Student: The target is the cytotoxic translational repressor of a toxin-antitoxin stability system from Candidatus Desulfovibrio trichonymphae: MWTVKIHKKVKKTLKAPPVPVQKAVELLTFELRAGGPVAGTWPNYGKLGDNKHHCHLKKGKPAYVAVWLEVKKETQTIEVTYVGTHGKAPY

The starting binder is a nanobody: QVQLQESGGGLVQTGGSLRLSCKASGRTFSRLAVAWSRQAPGKQREFVASIKSGSGTTYYSGSVKGRFTVSRDNAKETVYLQMNDLKPEDSAVYYCAAFEYSDEFFLDDGKTYWGRGTQVTVSS

The predicted pose of the binder on its target:
């Protein structure tokens, strides 16, 4: 029921992470489409505010994370705004 | 447009098996990725399993991996969820969803289609 969009900035860098991280992104976005913005089974999942969420994409080092926003409640739209290493995450 | 209908739910004993079907109607079935999700009373809907278009790559939640198998039959326009070794915590309404793509799987923000759900009840 949810639409998941990938921010233009993220799309340009999706192939930079290791292949296992790329596959994790693919799985996460499919789960978000099917189940909504709460991804409680993912490592270190948490809310960063009313409409902002994050999780780690794998356990261990280096830590890769994803950040996504609930864009509008009435449209059930999620936007993935960051995929990358934890050190550069916008939180 | 695509219409989805789940079937195959029912009552089953712990340790038993069920096969759910998600039949799609529409010309674009082979380009659809399909996901199964489930929702138990008082809980959030959760991801169960999915199968990509094209490659047919499958994904499973940790709670069902090794027990559930998702598959597709493009000629019958149907996706299946084979559920083995069922447990009471698997009791839920199971939904199929289909995602229409124009490019890569996770880059596509195309249309999403939803089934009405089928009840699975696993007795102890």
């Amino acid at each position: 029921m949810w639409t998941v969009k990938i921010h233009k900035k993220v799309k340009k860098t999706l192939k930079a992470p290791p292949v296992p991280v790329q596959k994790a992104v693919e799985l996460l976005t499919f789960e978000l489409r099917a189940g909504g913005p709460v991804a409680g089974t993912w490592p270190n999942y948490g809310k960063l505010g009313d409409n902002k969420h994050h999780c780690h994409l794998k356990k261990g080092k280096p830590a890769y994370v994803a950040v996504w926003l609930e864009v509008k409640k009435e449209t059930q739209t999620i936007e993935v705004t960051y995929v990358g290493t934890h050190g550069k995450a916008p939180y | 447009q695509v219409q989805l209908q789940e079937s195959g739910g029912g009552l089953v004993q712990t340790g038993g098996s069920l096969r759910l079907s998600c039949k799609a109607s529409g010309r674009t079935f082979s380009r659809l990725a399909v996901a199964w999700s489930r929702q138990a009373p008082g809980k959030q809907r959760e991801f169960v399993a999915s199968i990509k278009s094209g490659s047919g790559t499958t994904y499973y939640s940790g709670s069902v991996k090794g027990r559930f198998t998702v598959s597709r039959d493009n000629a019958k326009e149907t996706v299946y969820l084979q559920m083995n070794d069922l447990k009471p915590e698997d009791s839920a309404v199971y939904y199929c969803a289909a995602f229409e793509y124009s490019d890569e799987f996770f880059l596509d923000d195309g249309k999403t289609y939803w089934g009405r759900g089928t009840q699975v009840t696993v007795s102890s």

How does it sit?

Tutor: With each chain numbered sequentially, binder A35, F47, Y59 and F99 cover a helical patch formed by target L27, F30 and E31, while binder K52 makes a salt bridge with target E26. CDR3 also reaches target K5, I6, K11, L14 and R33. All structures and outcomes here are computed, and none has been checked by experiment.

Student: In CDR2, S50 only grazes target F30. What does S50G do?

Tutor: It brings a large predicted gain and becomes the template, the design that further substitutions build on. Glycine also just grazes F30, but the pose shifts: binder Y59 gains target K23 and E26, and binder Q44 hydrogen-bonds to the backbone of target G35. Removing the side chain probably lets the surfaces settle together differently.

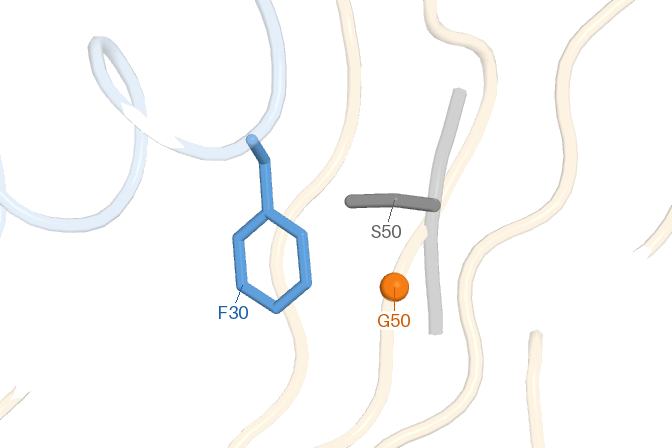
S50G beside target F30, with the old side chain gray, the new residue orange and the target blue. The close-ups each come from a single predicted structure, whose polar contacts are dashed; some don't hold up in repeat predictions, and the text doesn't count them.

Student: In CDR3, T112 brushes target R33. How does T112Q fare?

Tutor: It is favored by the calculation and joins the template. Glutamine hydrogen-bonds to target T3 and R33, so its longer side chain seems to reach partners that threonine cannot.

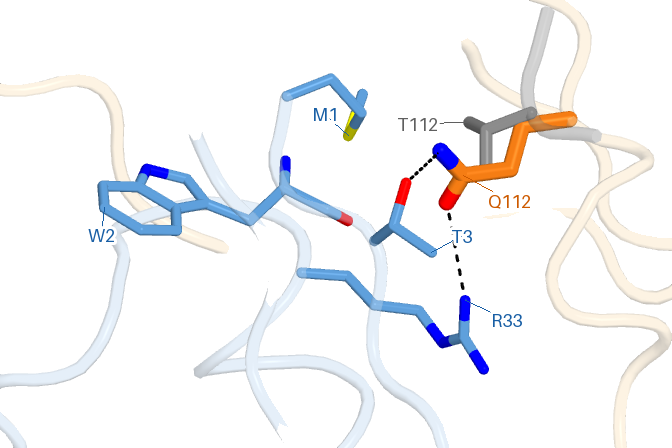
T112Q with target M1, W2, T3 and R33.

Student: Binder F99 rests against target F30 and R33. What about F99W?

Tutor: Predicted binding is about the same, so F99 stays. Tryptophan meets the same residues, and its extra bulk apparently adds little.

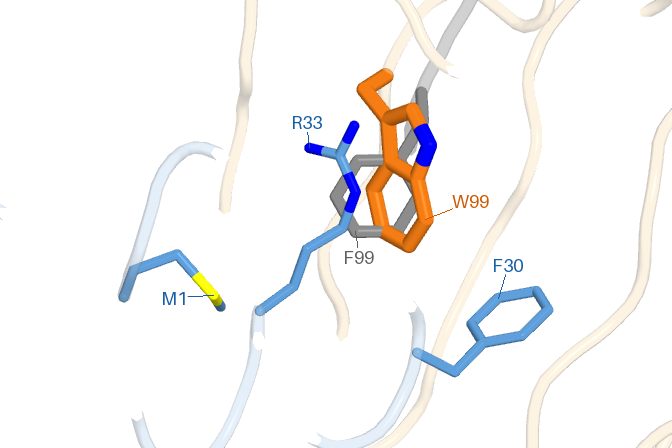
F99W with target M1, F30 and R33.

Student: And A33I/F106Q? A33 in CDR1 has no consistent partner, while F106 in CDR3 now lies against target L14.

Tutor: The pair is disfavored and set aside. Isoleucine reaches target F30 and glutamine hydrogen-bonds to target R33, but binder K52 loses its packing against target E26. Losing the aromatic ring may outweigh the additions, though neither substitution is isolated.

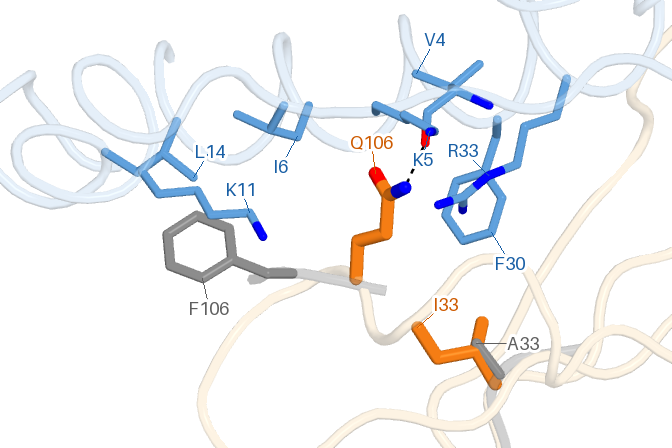
A33I/F106Q with target residues including L14, F30 and R33.

Student: Binder F105 touches target L14, Q22 and E26. What happens with F105L?

Tutor: It is predicted to diminish binding, so F105 remains. Leucine keeps target L14 and E26 but loses Q22, suggesting that the larger ring covers this surface better.

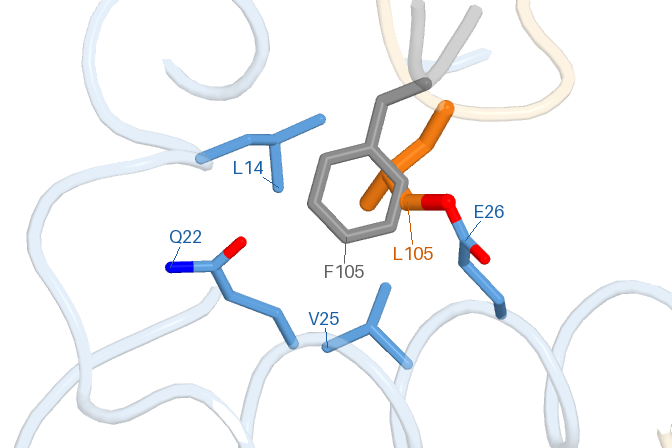
F105L with target L14, Q22, V25 and E26.

Student: Y59 in CDR2 spans target K23, E26, L27 and F30, and hydrogen-bonds to E26. How about Y59W?

Tutor: That is a large predicted loss, and tyrosine stays. Of those partners, tryptophan retains only L27 and F30, and binder F47 loses target L27. The bulkier ring, lacking tyrosine's hydroxyl, probably fits this helix less well.

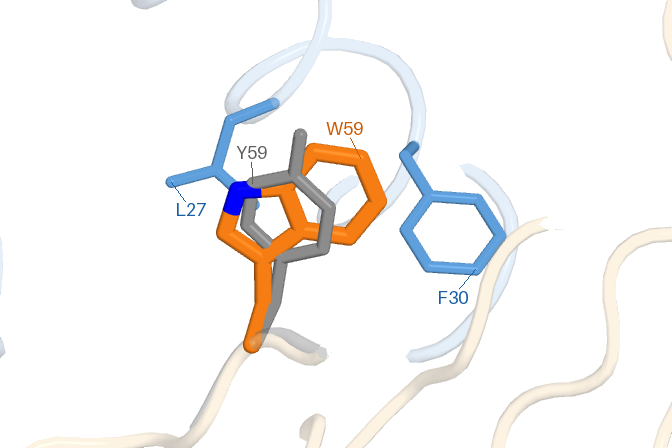
Y59W with target L27 and F30, the old binder overlaid on the new pose.

Student: Binder G50 makes only glancing contact with target F30. What does G50D give?

Tutor: The calculation strongly disfavors it, so glycine is kept. No reliable pose emerges, leaving no contacts to interpret. Since glycine also outperforms serine, space here is probably tight, and a charge beside the target's nonpolar ring could add to the cost.

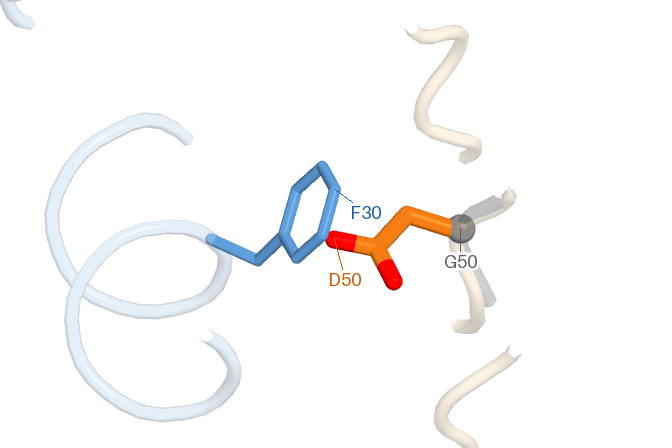
G50D with target F30, the variant overlaid on the earlier design's pose.

Student: What about F106S alone, where the binder's ring meets target L14?

Tutor: Predicted binding falls sharply, and the template is unchanged. Serine finds no steady contact, which suggests that this position needs a substantial nonpolar side chain.

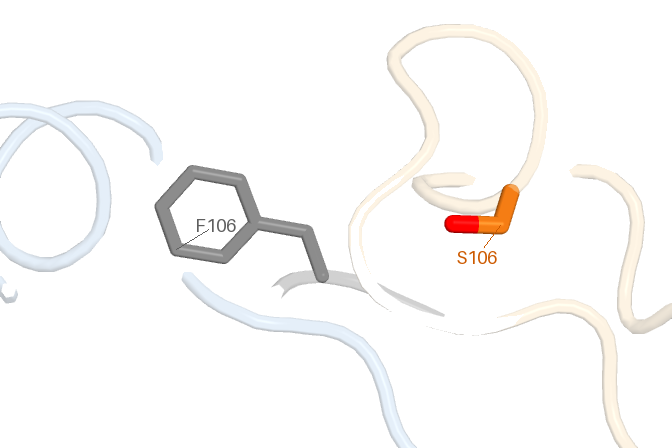
F106S, with the old binder overlaid on the new pose.

Student: Binder Q112 hydrogen-bonds to target T3 and R33. How does Q112N compare?

Tutor: It is roughly neutral in the calculation, and Q112 stays. Asparagine keeps only the bond to R33, so an amide may matter more here than the particular bond to T3.

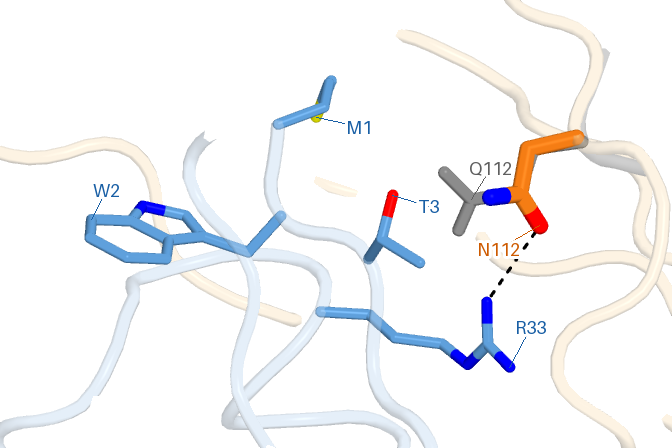
Q112N with target M1, W2, T3 and R33.

Student: Binder D109 sits against target K5. What follows from D109L?

Tutor: A predicted loss, so aspartate remains. Leucine contacts target R33 instead, and an acidic group plausibly suits these positively charged surroundings better.

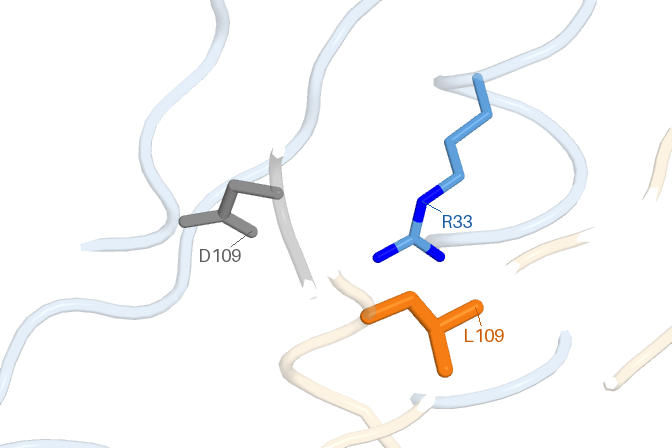
D109L with target R33, the old binder overlaid on the new pose.

Student: And A33R/F99L? Binder A33 has no regular partner, and F99 touches target F30 and R33.

Tutor: This variant is strongly disfavored and dropped. The new arginine reaches target F30, but leucine makes no stable contact. The pose shifts, and binder K52 and Y59 stop packing against target E26. Tryptophan's tolerance at 99 hints that an aromatic ring matters, although the arginine could also be responsible.

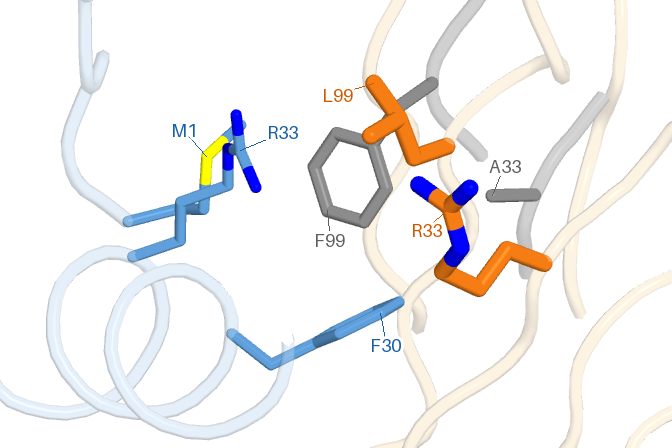
A33R/F99L with target M1, F30 and R33.

Student: What about S102D/L107D? Binder S102 lacks a steady contact, and L107 now only skims target R33.

Tutor: The pair is predicted to boost binding, and both enter the template. D107 lies against target K5 and I6 and forms a salt bridge with target K11, while binder E104 gains a backbone hydrogen bond to target K15. D102 has no steady partner. Charge pairing at 107 is a plausible explanation, but the two contributions cannot be separated.

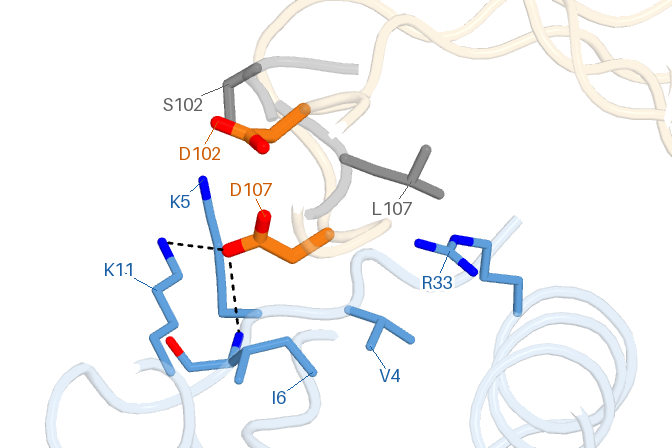
S102D/L107D with target V4, K5, I6, K11 and R33.

Student: Binder D108 now touches target T3, makes backbone hydrogen bonds with V4 and K5, and forms a salt bridge with R33. How does D108I fare?

Tutor: It is disfavored by the calculation, so D108 stays. Isoleucine holds none of those contacts. The carboxylate probably helps anchor the loop against the target's strand, since even the bond between backbones disappears.

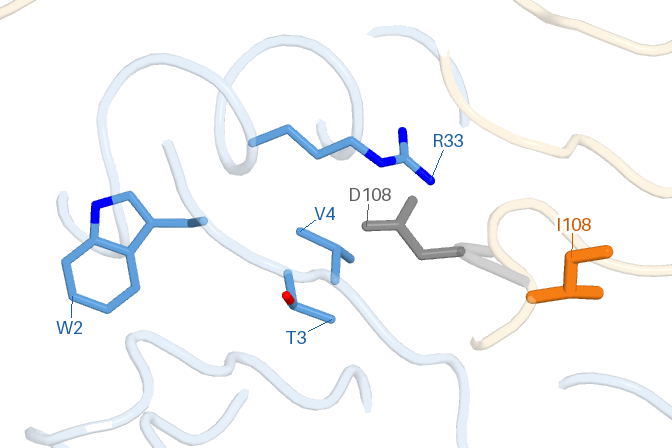
D108I with target W2, T3, V4 and R33.

Student: And V34Y/F106I? Binder V34 grazes target F30, while F106 now covers target E26, F30 and R33, with a backbone hydrogen bond to R33.

Tutor: Together they give a predicted loss, and neither is kept. Tyrosine still only grazes F30, while isoleucine loses E26 and the hydrogen bond. That fits a preference for phenylalanine at 106, without excluding a cost from V34Y.

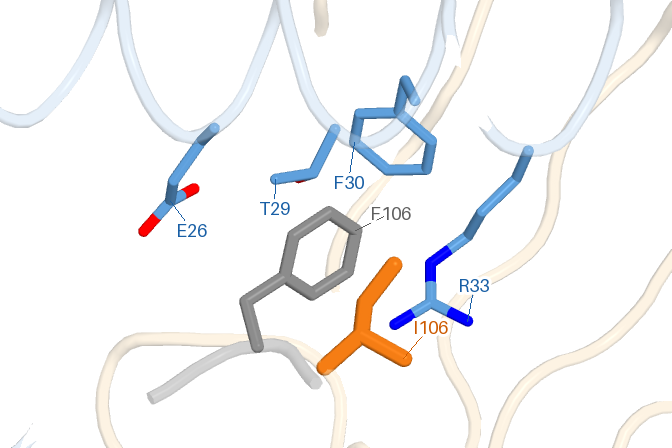
F106I with target E26, T29, F30 and R33.

Student: I51 in CDR2 has marginal contact with target F30. What does I51A do?

Tutor: The prediction hardly changes, and I51 remains. Alanine is similarly peripheral, so this side chain seems to contribute little to the interface.

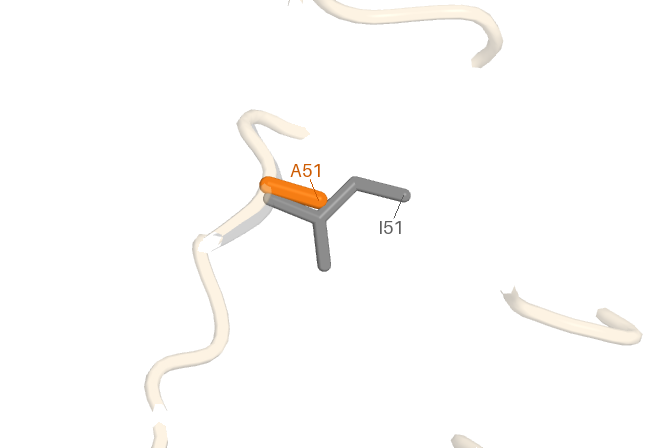
A close-up of I51A.

Student: Binder F105 now leans on target K11 and L14. What about F105E?

Tutor: It is predicted to diminish binding and is not retained. Glutamate forms a salt bridge with K11 but gives up L14, and binder F106 loses its packing on target F30 and R33. The charge pair apparently cannot repay the lost packing.

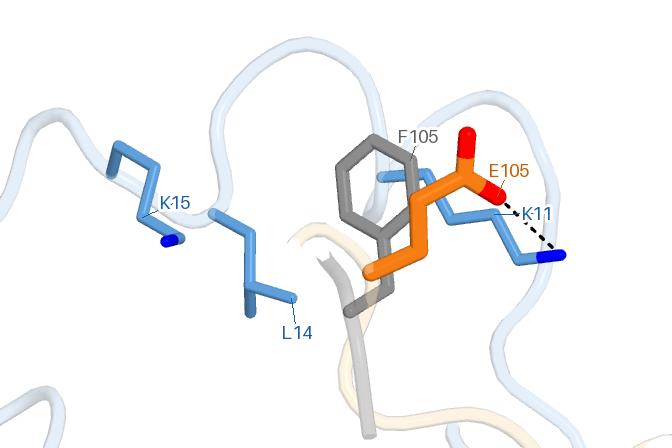
F105E with target K11, L14 and K15.

Student: Which design comes out best overall?

Tutor: The one carrying S50G/S102D/L107D/T112Q, a large predicted gain over the start with a confidently modelled interface: QVQLQESGGGLVQTGGSLRLSCKASGRTFSRLAVAWSRQAPGKQREFVAGIKSGSGTTYYSGSVKGRFTVSRDNAKETVYLQMNDLKPEDSAVYYCAAFEYDDEFFDDDGKQYWGRGTQVTVSS

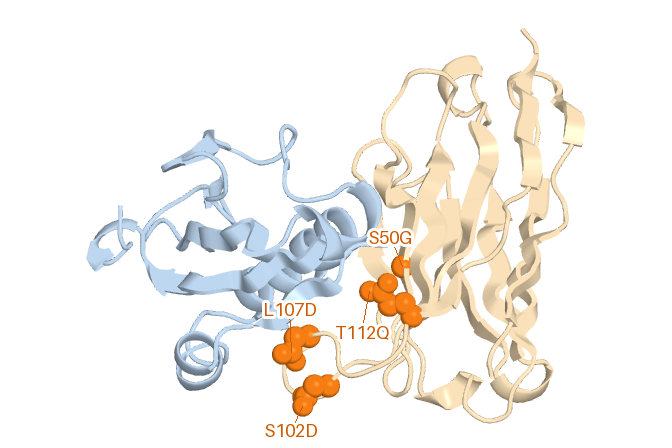
The final complex, with the target pale blue, the binder pale orange and side chains that differ from the start as orange spheres.

Student: What does this target want from a binder?

Tutor: The predictions favor aromatic coverage around target E26, L27, F30 and R33, supplied by binder tyrosine at 59, phenylalanine or tryptophan at 99, and phenylalanine at 106. They also favor phenylalanine at binder 105, beside target L14, and glycine at 50, where room seems limited.

Toward the target's strand and its basic K5, K11 and R33, they favor polar binder residues: aspartates at 108 and 109, the D102/D107 pair, and an amide at 112. They argue against adding a side chain at 50, enlarging 59 to tryptophan, giving up the rings at 105 or 106, or making 108 or 109 hydrophobic.